# Minibinder mutations against YscW

The target is the type III secretion system lipoprotein chaperone YscW from Cohaesibacter.

Target sequence: MTLAYEDLKKADLPIGPFPSPYGSEPEGNLFESLVNSQLHGEVYTSGVVRLPKGAMLELRLLDISLGDCRSVTLSKRTILKAKRLPMRFGIPYDREEIRRAHTYSISGTIHADGRLLYANRTAHLVFTDSNFSFVRLCLTPVD

Starting binder sequence: QLTEKQRKFLEKNLKKFLEIAKKGKTSKEDVKLLNEMNEAFGLQDQDDYEDFLKAYEEVAKNR

The two are predicted to dock like this:
């Protein structure tokens, strides 16, 4: 599925996957809802890597204030057809769950055929400065 | 083109999606629904998701 935002912006009716069942322009749009409500980033490794067919990326946003072994999953995103690294991602999260005194991280794993291929080696902290900017998450091979 | 399942999902939830877009904030229930939306519309494929993001980034530059 390929989306052109200019087409979405101009359309009174959906250009799949964005229908308008009421025949009038909505006051907001689903495109912005899907994008603006997420933490954005890129998972990467050394160089460009092609992944096996059916590889799956799983990302988790974690509260690790009590340590990694007592982490709480705030959000999970799965990409079922992960094809190559680097790979862009977004993960939705509840902004009201984020507390100043808490420590948060993002974790990523790549599996294929039930085997773990890549994971982040160490905790990658997020929400640590005034810029909630683009996350760059390094995944390393698991051999 | 939308499948029948995708169309029914949107018809059921369209009002809530529009409310989420309008308010610009998310709740825990909204996060769950957005994840279901991502699954329903095939944004679980890297190529489709990256094309979606490129389209968004183009529009964001023009806002």
């Amino acid at each position: 599925m390929t989306l052109a935002y200019e087409d979405l912006k101009k359309a009174d009716l959906p250009i799949g996957p964005f229908p308008s069942p009421y025949g009038s322009e909505p006051e907001g749009n689903l495109f912005e809802s899907l994008v603006n409500s997420q933490l954005h980033g890129e998972v990467y490794t050394s160089g460009v890597v092609r992944l096996p067919k059916g590889a799956m990326l799983e990302l988790r946003l974690l509260d690790i204030s009590l340590g990694d072994c007592r982490s709480v999953t705030l959000s999970k995103r799965t990409i079922l057809k992960a094809k190559r690294l680097p790979m862009r991602f977004g993960i939705p999260y509840d902004r009201e769950e984020i507390r100043r005194a808490h420590t948060y991280s993002i974790s990523g794993t790549i599996h294929a055929d039930g085997r773990l291929l890549y994971a982040n080696r160490t905790a990658h902290l997020v929400f640590t400065d005034s810029n909630f900017s683009f996350v760059r998450l390094c995944l390393t091979p698991v051999d | 083109q939308l499948t029948e399942k995708q169309r029914k999902f949107l018809e059921k939830n369209l009002k809530k999606f529009l409310e989420i877009a309008k308010k610009g904030k998310t709740s825990k229930e909204d996060v769950k629904l957005l994840n279901e939306m991502n699954e329903a519309f095939g944004l679980q494929d890297q190529d489709d998701y990256e094309d979606f993001l490129k389209a968004y980034e183009e529009v964001a530059k023009n806002r």

All structures and outcomes here come from computational prediction, not measurement, and real binding may differ.

## The loop beside target Arg95

The first design changes the binder's phenylalanine 17 to isoleucine, lysine 25 to proline and valine 59 to leucine. It would seem that this leaves predicted affinity higher than at the start. Lys25 only grazes target Arg95, whereas Pro25 rests against target Ser37 and Arg95 and forms a backbone hydrogen bond with the latter. Binder Thr26 also meets target Glu96, and the backbone bond to target Asp94 passes from binder Lys28 to Ser27. Ile17 keeps the contact with target Leu30, while Leu59 loses the one with target Tyr5.

Proline may stiffen the loop in a useful shape, though no single mutation can be credited. All three carry forward as the baseline against which new designs are compared.

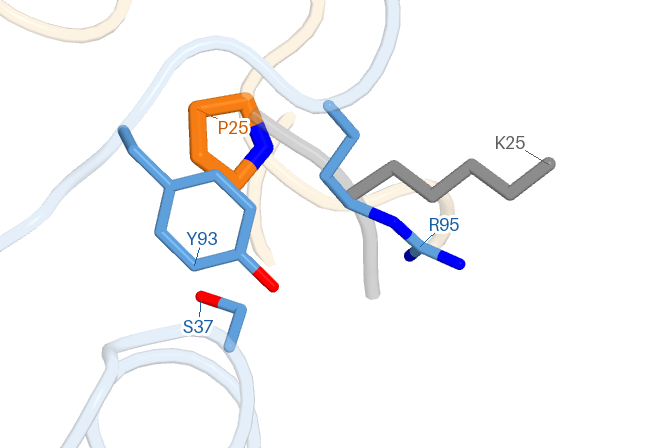
Lysine 25 to proline near target Ser37, Tyr93 and Arg95, with the old binder overlaid on the new pose (old side chain gray, new orange, target residues blue). Only one of the repeated predictions is pictured each time, with dashes for its possible hydrogen bonds; the text counts only contacts that most of the models share.

Next the binder takes threonine 26 to alanine alone, and computed affinity decreases relative to the baseline. Thr26 lies against target Glu96, but Ala26 only brushes target Asp94, Arg95 and Glu96, and the binder repositions. Threonine's branched, polar side chain probably suits this charged surface better than a lone methyl group. Thr26 stays.

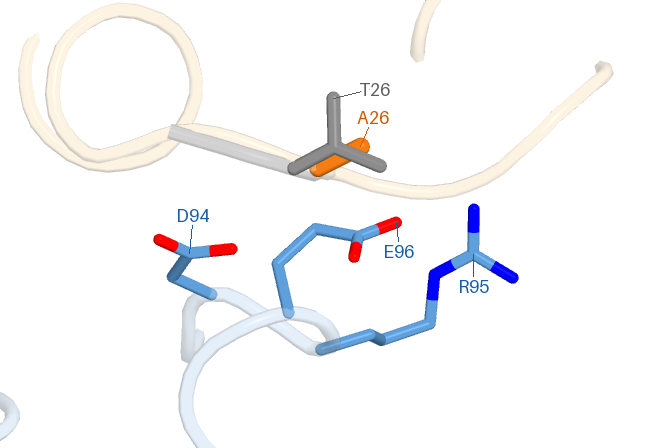
Threonine 26 to alanine beside target Asp94, Arg95 and Glu96.

## The third helix and the connecting loops

For alanine 21 to leucine, phenylalanine 41 to valine and glutamate 50 to tyrosine, the predicted binding outcome against the baseline is a loss. Binder Glu50 forms a salt bridge with target Arg84 and a hydrogen bond to the backbone of target Arg88. Neutral Tyr50 makes neither and lies on target Leu34 instead. The binder moves, and its Gln44 loses the backbone bonds to target Leu80 and Lys81. Binder positions 21 and 41 make little or no contact before or after, so the missing acid is the likeliest cause.

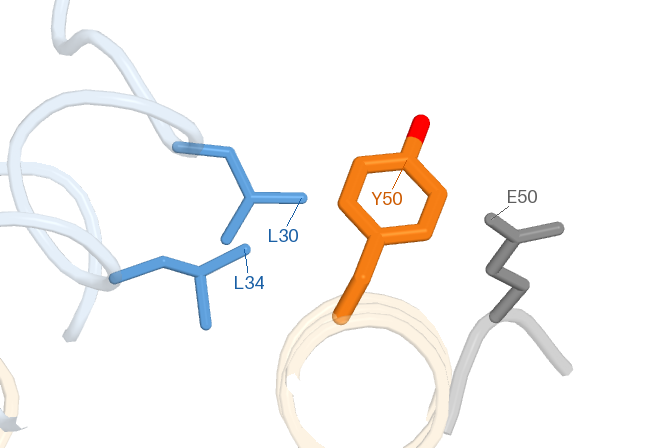
Glutamate 50 to tyrosine with target Leu30 and Leu34, the old binder overlaid on the new pose.

With aspartate 45 to valine, tyrosine 56 to glycine and leucine 59 to glycine, the complex is predicted to bind far less tightly than the baseline. No reliable placement emerges, so only the old contacts are informative. Binder Asp45 pairs with target Lys83, and binder Tyr56 covers target Phe31, Glu32 and Val35. Valine cannot replace the charge, and the flexible glycines may loosen the third helix.

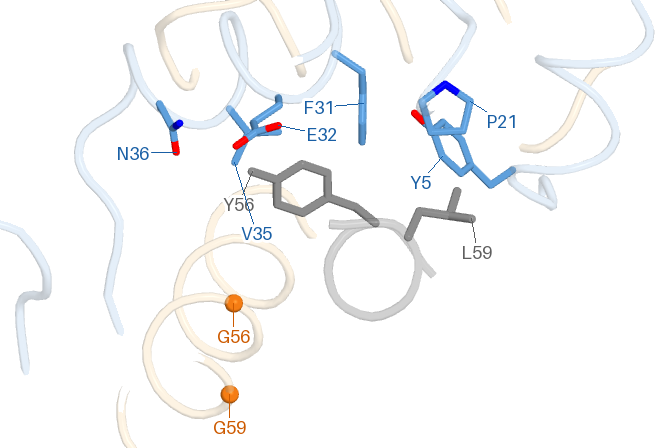
Tyrosine 56 to glycine and leucine 59 to glycine, overlaid on the earlier pose near target Tyr5, Phe31, Glu32 and Val35.

Another design combines phenylalanine 41 to methionine, glutamate 50 to tyrosine and leucine 53 to methionine. The upshot is that it is expected to bind worse. Binder Tyr50 now meets target Val35, Met53 leaves target Arg88 for Pro21 and Phe31, and Met41 skims target Met1. The rearranged binder gains hydrophobic contacts but loses the backbone bonds from its Pro25 and Gln44. Both Tyr50 designs give up the Arg84 salt bridge, which suggests that extra greasy contact is a poor substitute. The baseline stands.

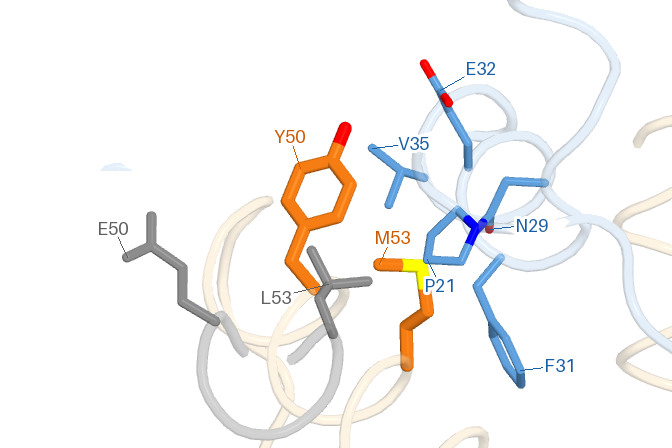
Glutamate 50 to tyrosine and leucine 53 to methionine near target Pro21, Phe31 and Val35, with the old binder overlaid on the new pose.

It would seem that proline 25 to isoleucine with tyrosine 56 to leucine leaves modelled affinity lower. The binder's position is uncertain. Isoleucine lacks the ring that may brace the loop against target Ser37 and Arg95, and leucine offers target Phe31 and Val35 less surface than tyrosine does. Either could be responsible, and neither is kept.

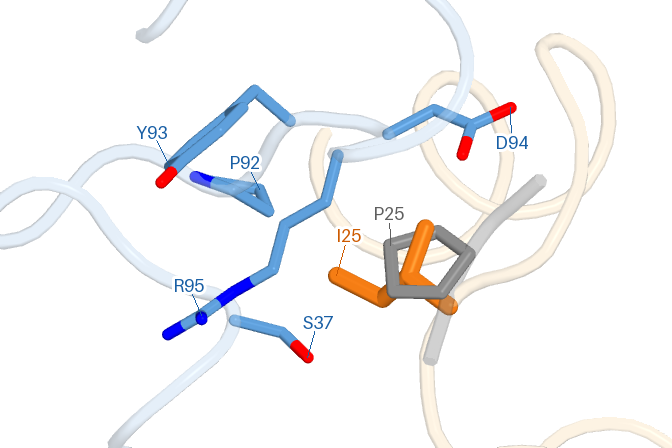
Proline 25 to isoleucine beside target Ser37, Pro92 and Arg95.

The binder next carries proline 25 to arginine, aspartate 45 to glycine and leucine 59 to lysine, and predicted affinity decreases relative to the baseline. Again there is no trustworthy arrangement to inspect. Binder Arg25 would bring positive charge near target Arg95, and Gly45 removes the partner of target Lys83, both plausible costs. Binder Leu59 has no stable contact to lose.

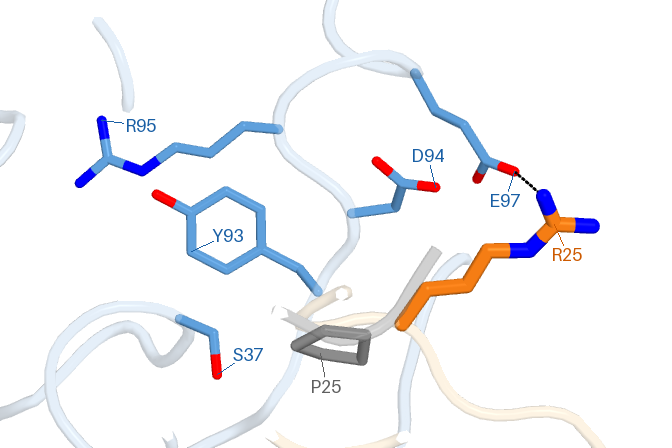
Proline 25 to arginine beside target Ser37, Asp94, Arg95 and Glu97.

For aspartate 45 to asparagine with glutamate 50 to aspartate, the computed outcome against the baseline is a loss. Binder Asn45 still touches target Lys81 but has no salt bridge to Lys83. Binder Asp50 keeps the bridge to target Arg84 but no longer reaches Arg88. The binder shifts, and its Gln44 loses the backbone bond to target Lys81. These conservative mutations suggest that charge matters at 45 and length at 50, although their effects cannot be separated.

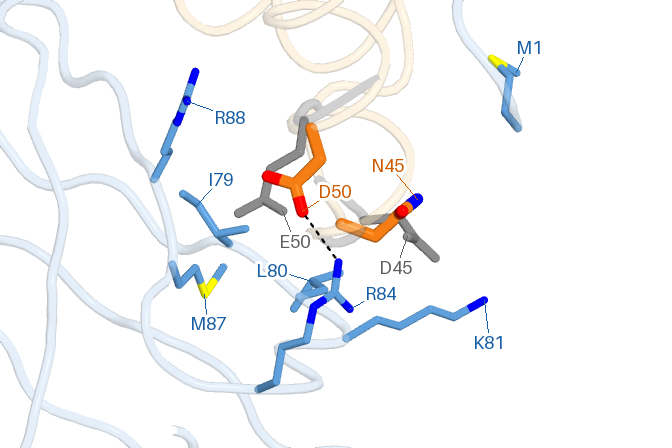
Aspartate 45 to asparagine and glutamate 50 to aspartate near target Lys81, Arg84 and Arg88.

With tyrosine 56 to asparagine alone, the complex is predicted to bind about as tightly as the baseline. Binder Asn56 touches target Ile15 in place of Phe31, Glu32 and Val35, and binder Glu57 loses its salt bridge to target Arg88. The contacts do not explain why this costs so little. The aromatic ring appears dispensable here, so its removal alone is a weak explanation for the earlier losses. The baseline keeps Tyr56.

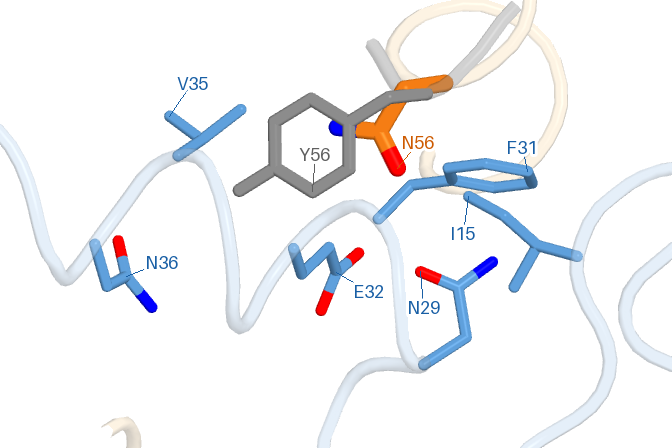
Tyrosine 56 to asparagine among target Ile15, Phe31, Glu32 and Val35.

The next design makes isoleucine 20 to threonine, asparagine 38 to alanine and leucine 53 to phenylalanine. In short, it is expected to bind much worse, and the model cannot place it with confidence. In the baseline, binder Ile20 has no lasting target contact, Asn38 grazes target Arg77, and Leu53 leans on target Arg88. A rigid ring may fit poorly at 53, or polar Thr20 may weaken the binder's own fold, but the cause is unresolved.

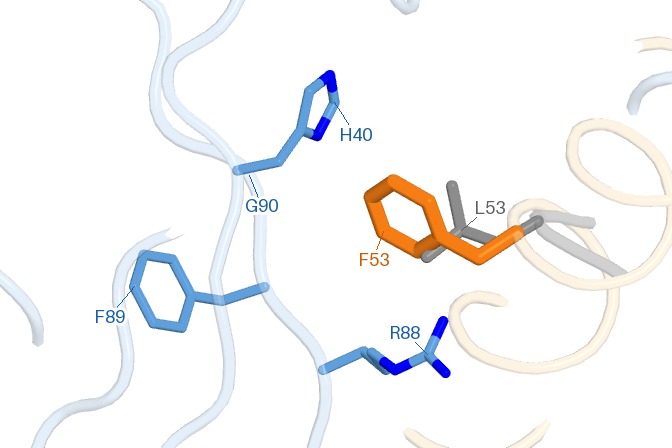
Leucine 53 to phenylalanine near target His40, Arg88, Phe89 and Gly90.

## Along target Leu80 and across the helical face

It would seem that leucine 18 to lysine with glutamine 44 to serine leaves predicted affinity higher. The contacts offer little explanation. Neither residue at binder position 18 steadily touches the target, and Ser44 keeps Gln44's contact with target Leu80 and its backbone bonds to Leu80 and Lys81. Those bonds need no long side chain. The binder settles a little differently, perhaps helped by a smaller loop residue or a more polar first helix. Both mutations join the baseline.

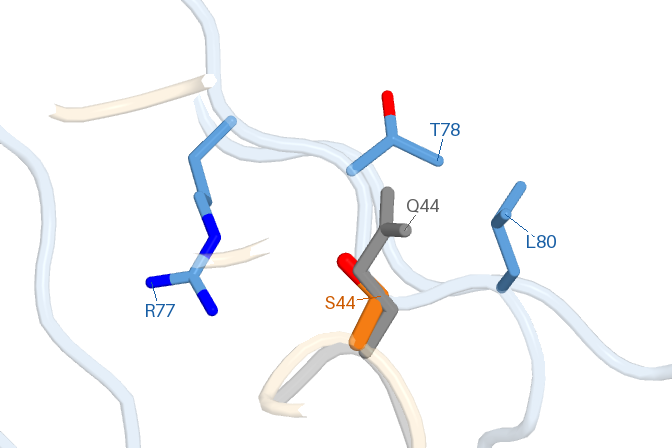
Glutamine 44 to serine beside target Arg77, Thr78 and Leu80.

The binder then takes valine 31 to phenylalanine, methionine 37 to tyrosine and tyrosine 56 to leucine, and modelled affinity falls sharply relative to the new baseline. No dependable complex is found. Binder Val31 normally nestles against target Pro92, Tyr93 and Asp94, and Met37 against target Leu34, so aromatic rings may crowd these sites. Binder Leu56 could also contribute, as it replaces the residue touching target Glu32 and Val35.

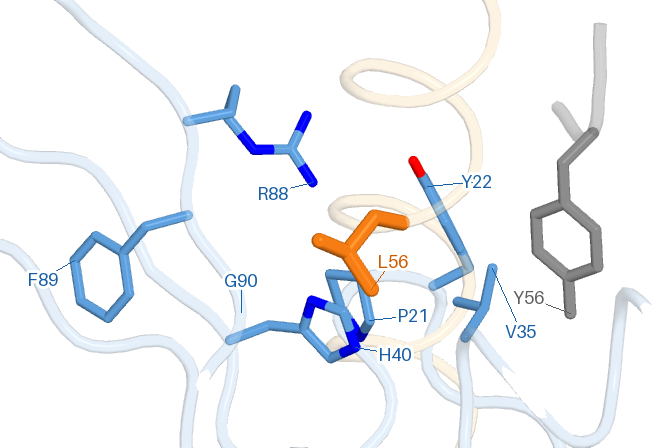
Tyrosine 56 to leucine, overlaid on the earlier pose, with target Pro21, Tyr22, Val35 and Arg88.

For alanine 21 to valine with glutamine 46 to aspartate, the predicted outcome against the baseline is a large loss, with the binding geometry left unclear. Binder Gln46 hydrogen-bonds to the target backbone at Lys81, Lys83, Arg84 and Pro86, and lies against Arg84 and Met87. Aspartate is shorter and lacks the amide donor, so it probably cannot sustain this network, even among positive residues. Branched Val21 may also suit the binder's helix less well than the alanine facing target Ser33.

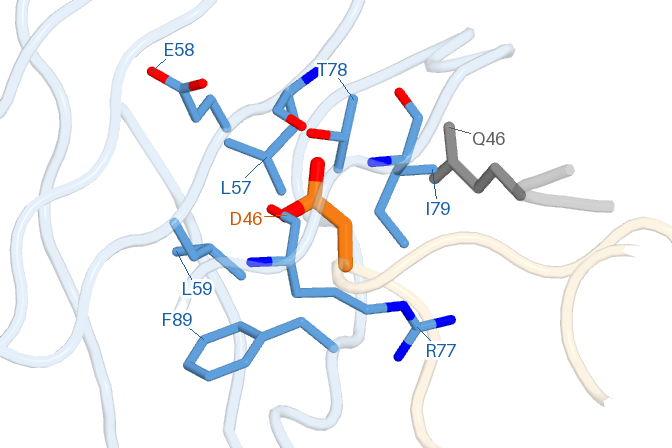
Glutamine 46 to aspartate, overlaid on the earlier pose, with target Arg77, Thr78, Ile79 and Phe89.

With proline 25 to aspartate, lysine 28 to arginine and arginine 63 to valine, the complex is expected to bind far less tightly than the baseline. Its structure is too uncertain to read. Binder Lys28 and Arg63 make only glancing contacts beforehand, so suspicion falls on losing Pro25. An acid near target Arg95 does not rescue the design, which fits the idea that loop shape matters more than charge here.

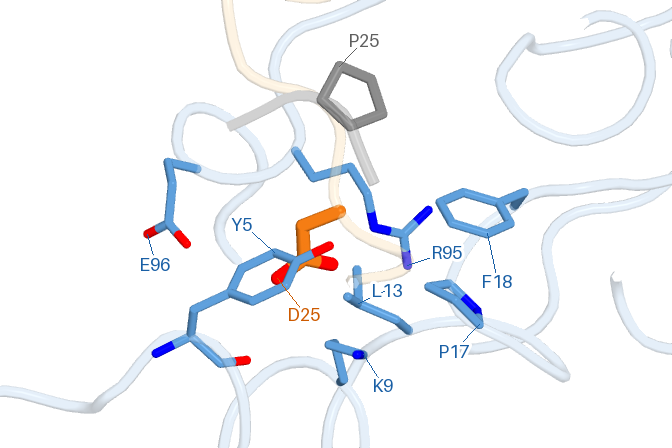
Proline 25 to aspartate, overlaid on the earlier pose, with target Phe18, Arg95 and Glu96.

Next come lysine 22 to arginine, proline 25 to leucine and threonine 26 to aspartate. Put plainly, this design is predicted to bind worse. Binder Leu25 keeps the backbone bond to target Arg95 and touches target Ser37 and Pro92, so that bond does not require proline. Binder Asp26 makes only faint contact, possibly repelled by target Asp94 and Glu96, and position 22 stays clear of the target. The displaced binder gains a salt bridge from its Lys28 to target Glu97, but the baseline remains ahead.

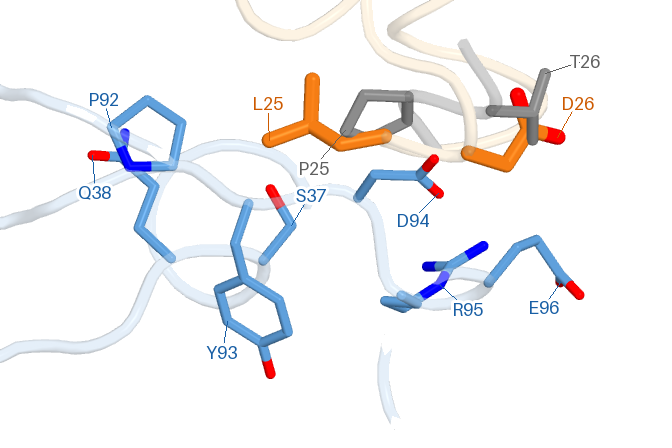
Proline 25 to leucine and threonine 26 to aspartate near target Ser37, Asp94, Arg95 and Glu96, with the old binder overlaid on the new pose.

## Around target Arg77, Leu34 and Val35

It would seem that asparagine 38 to glutamine leaves computed affinity higher. Binder Asn38 hydrogen-bonds to target Gln38 and touches target Arg77. One methylene longer, the binder's new Gln38 hydrogen-bonds to Arg77 instead and also rests on target Leu34. As the binder adjusts, its Ile20 and Leu34 meet target Ser33 and its Met37 meets target Phe31, while Pro25 loses its packing against target Arg95. The gain belongs to this single mutation, probably through its extra reach, and it enters the baseline.

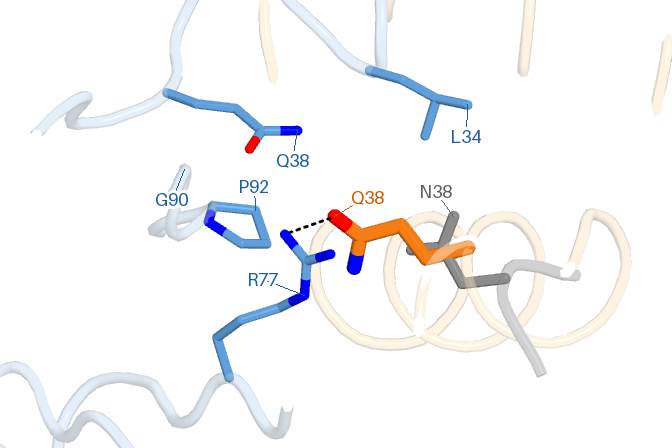
Asparagine 38 to glutamine among target Leu34, Gln38, Arg77 and Pro92.

The binder now carries glutamine 46 to arginine and tyrosine 56 to leucine, and predicted affinity drops steeply relative to the baseline. The model finds no convincing placement. Binder Arg46 would put a bulky positive group where glutamine bonds to the target backbone around Lys83 and Arg84. Both replacements of Gln46 accompany large losses, suggesting a need for its neutral amide. However, every design with binder Leu56 also fares poorly, so the blame is uncertain.

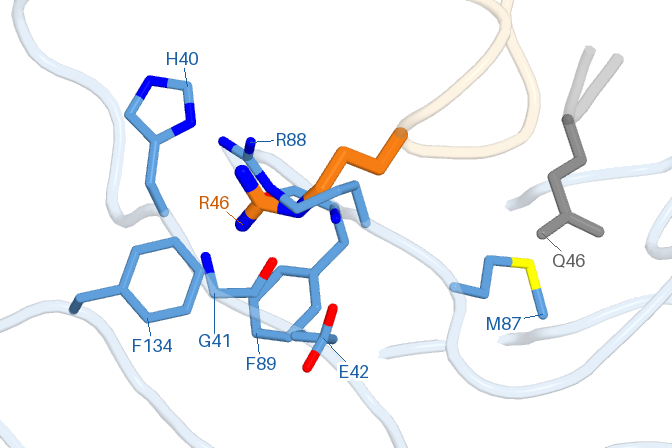
Glutamine 46 to arginine, overlaid on the earlier pose, with target Glu42, Met87, Arg88 and Phe89.

For methionine 37 to phenylalanine, glycine 42 to leucine and aspartate 45 to glutamine, the expected outcome against the baseline is a large loss. The binder's location is again doubtful. Its flexible Met37 fits against target Phe31 and Leu34, where a ring may be awkward. Binder Gly42 hardly contacts the target but may allow the loop to turn, and Gln45 cannot form a salt bridge with target Lys83. Any of these could account for the result.

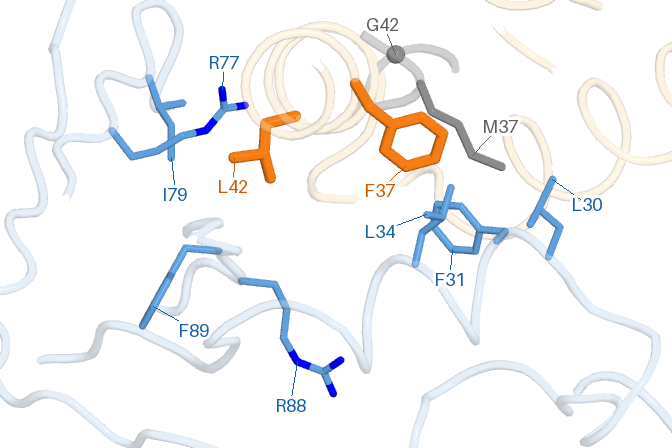
Methionine 37 to phenylalanine and glycine 42 to leucine near target Leu30, Phe31, Leu34 and Arg77.

With glutamine 6 to valine, leucine 43 to methionine and tyrosine 56 to arginine, the complex is predicted to bind far less tightly than the baseline. Binder Met43 keeps the backbone bond to target Arg77, and Val6 loses only a faint touch on target Met1. Binder Arg56 trades contacts with target Leu8, Glu32 and Val35 for a hydrogen bond to target Asn36. Binder Leu14 lets go of target Leu30, and binder Ile20 and Leu34 leave target Ser33, though other contacts appear. Since asparagine is tolerated at 56 in an earlier design, arginine's length or charge may be the problem, but the contacts do not settle it.

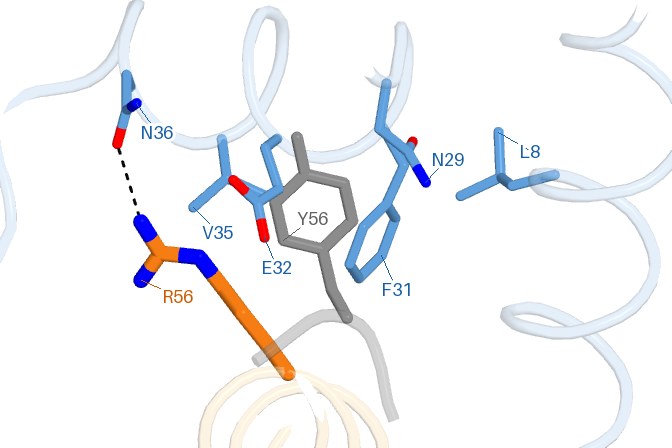
Tyrosine 56 to arginine among target Leu8, Glu32, Val35 and Asn36.

## What the target wants

The best design overall is the baseline carrying Ile17, Lys18, Pro25, Gln38, Ser44 and Leu59. It is predicted to bind far better than the starting binder, with a confidently modelled interface.

Final binder sequence: QLTEKQRKFLEKNLKKIKEIAKKGPTSKEDVKLLNEMQEAFGLSDQDDYEDFLKAYEELAKNR

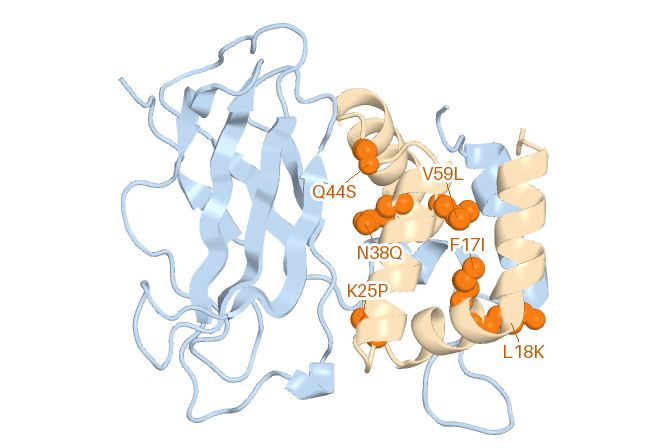
The whole final complex, with the target pale blue, the binder pale orange and side chains that differ from the start as orange spheres.

The predictions favor a binder that follows the target's basic stretch from Lys81 to Arg88 with backbone bonds and well-placed acids. Binder Ser44 bonds through its backbone, Gln46 supplies a neutral amide, and Asp45, Asp47 and Glu50 pair with target Lys83 and Arg84. Every design that alters position 45, 46 or 50 is predicted to lose affinity, though always alongside other mutations.

On the target's hydrophobic face around Leu30, Phe31 and Leu34, the predictions favor nonpolar residues such as binder Ile17 and Met37, with compact Val31 against target Pro92. Binder Phe52, never varied, also covers this face. Binder position 56 accepts tyrosine or asparagine, whereas designs with glycine, leucine or arginine there fare worse.

The clearest preferences, each resting on a single mutation, are glutamine over asparagine at binder position 38, reaching target Arg77, and threonine over alanine at 26, beside target Glu96. The predictions also favor keeping binder Pro25 to shape the loop at target Arg95. With less certainty, they argue against aromatic rings at binder positions 31, 37 and 53, glycines in the third helix, and trading backbone bonds or salt bridges for extra hydrophobic contact.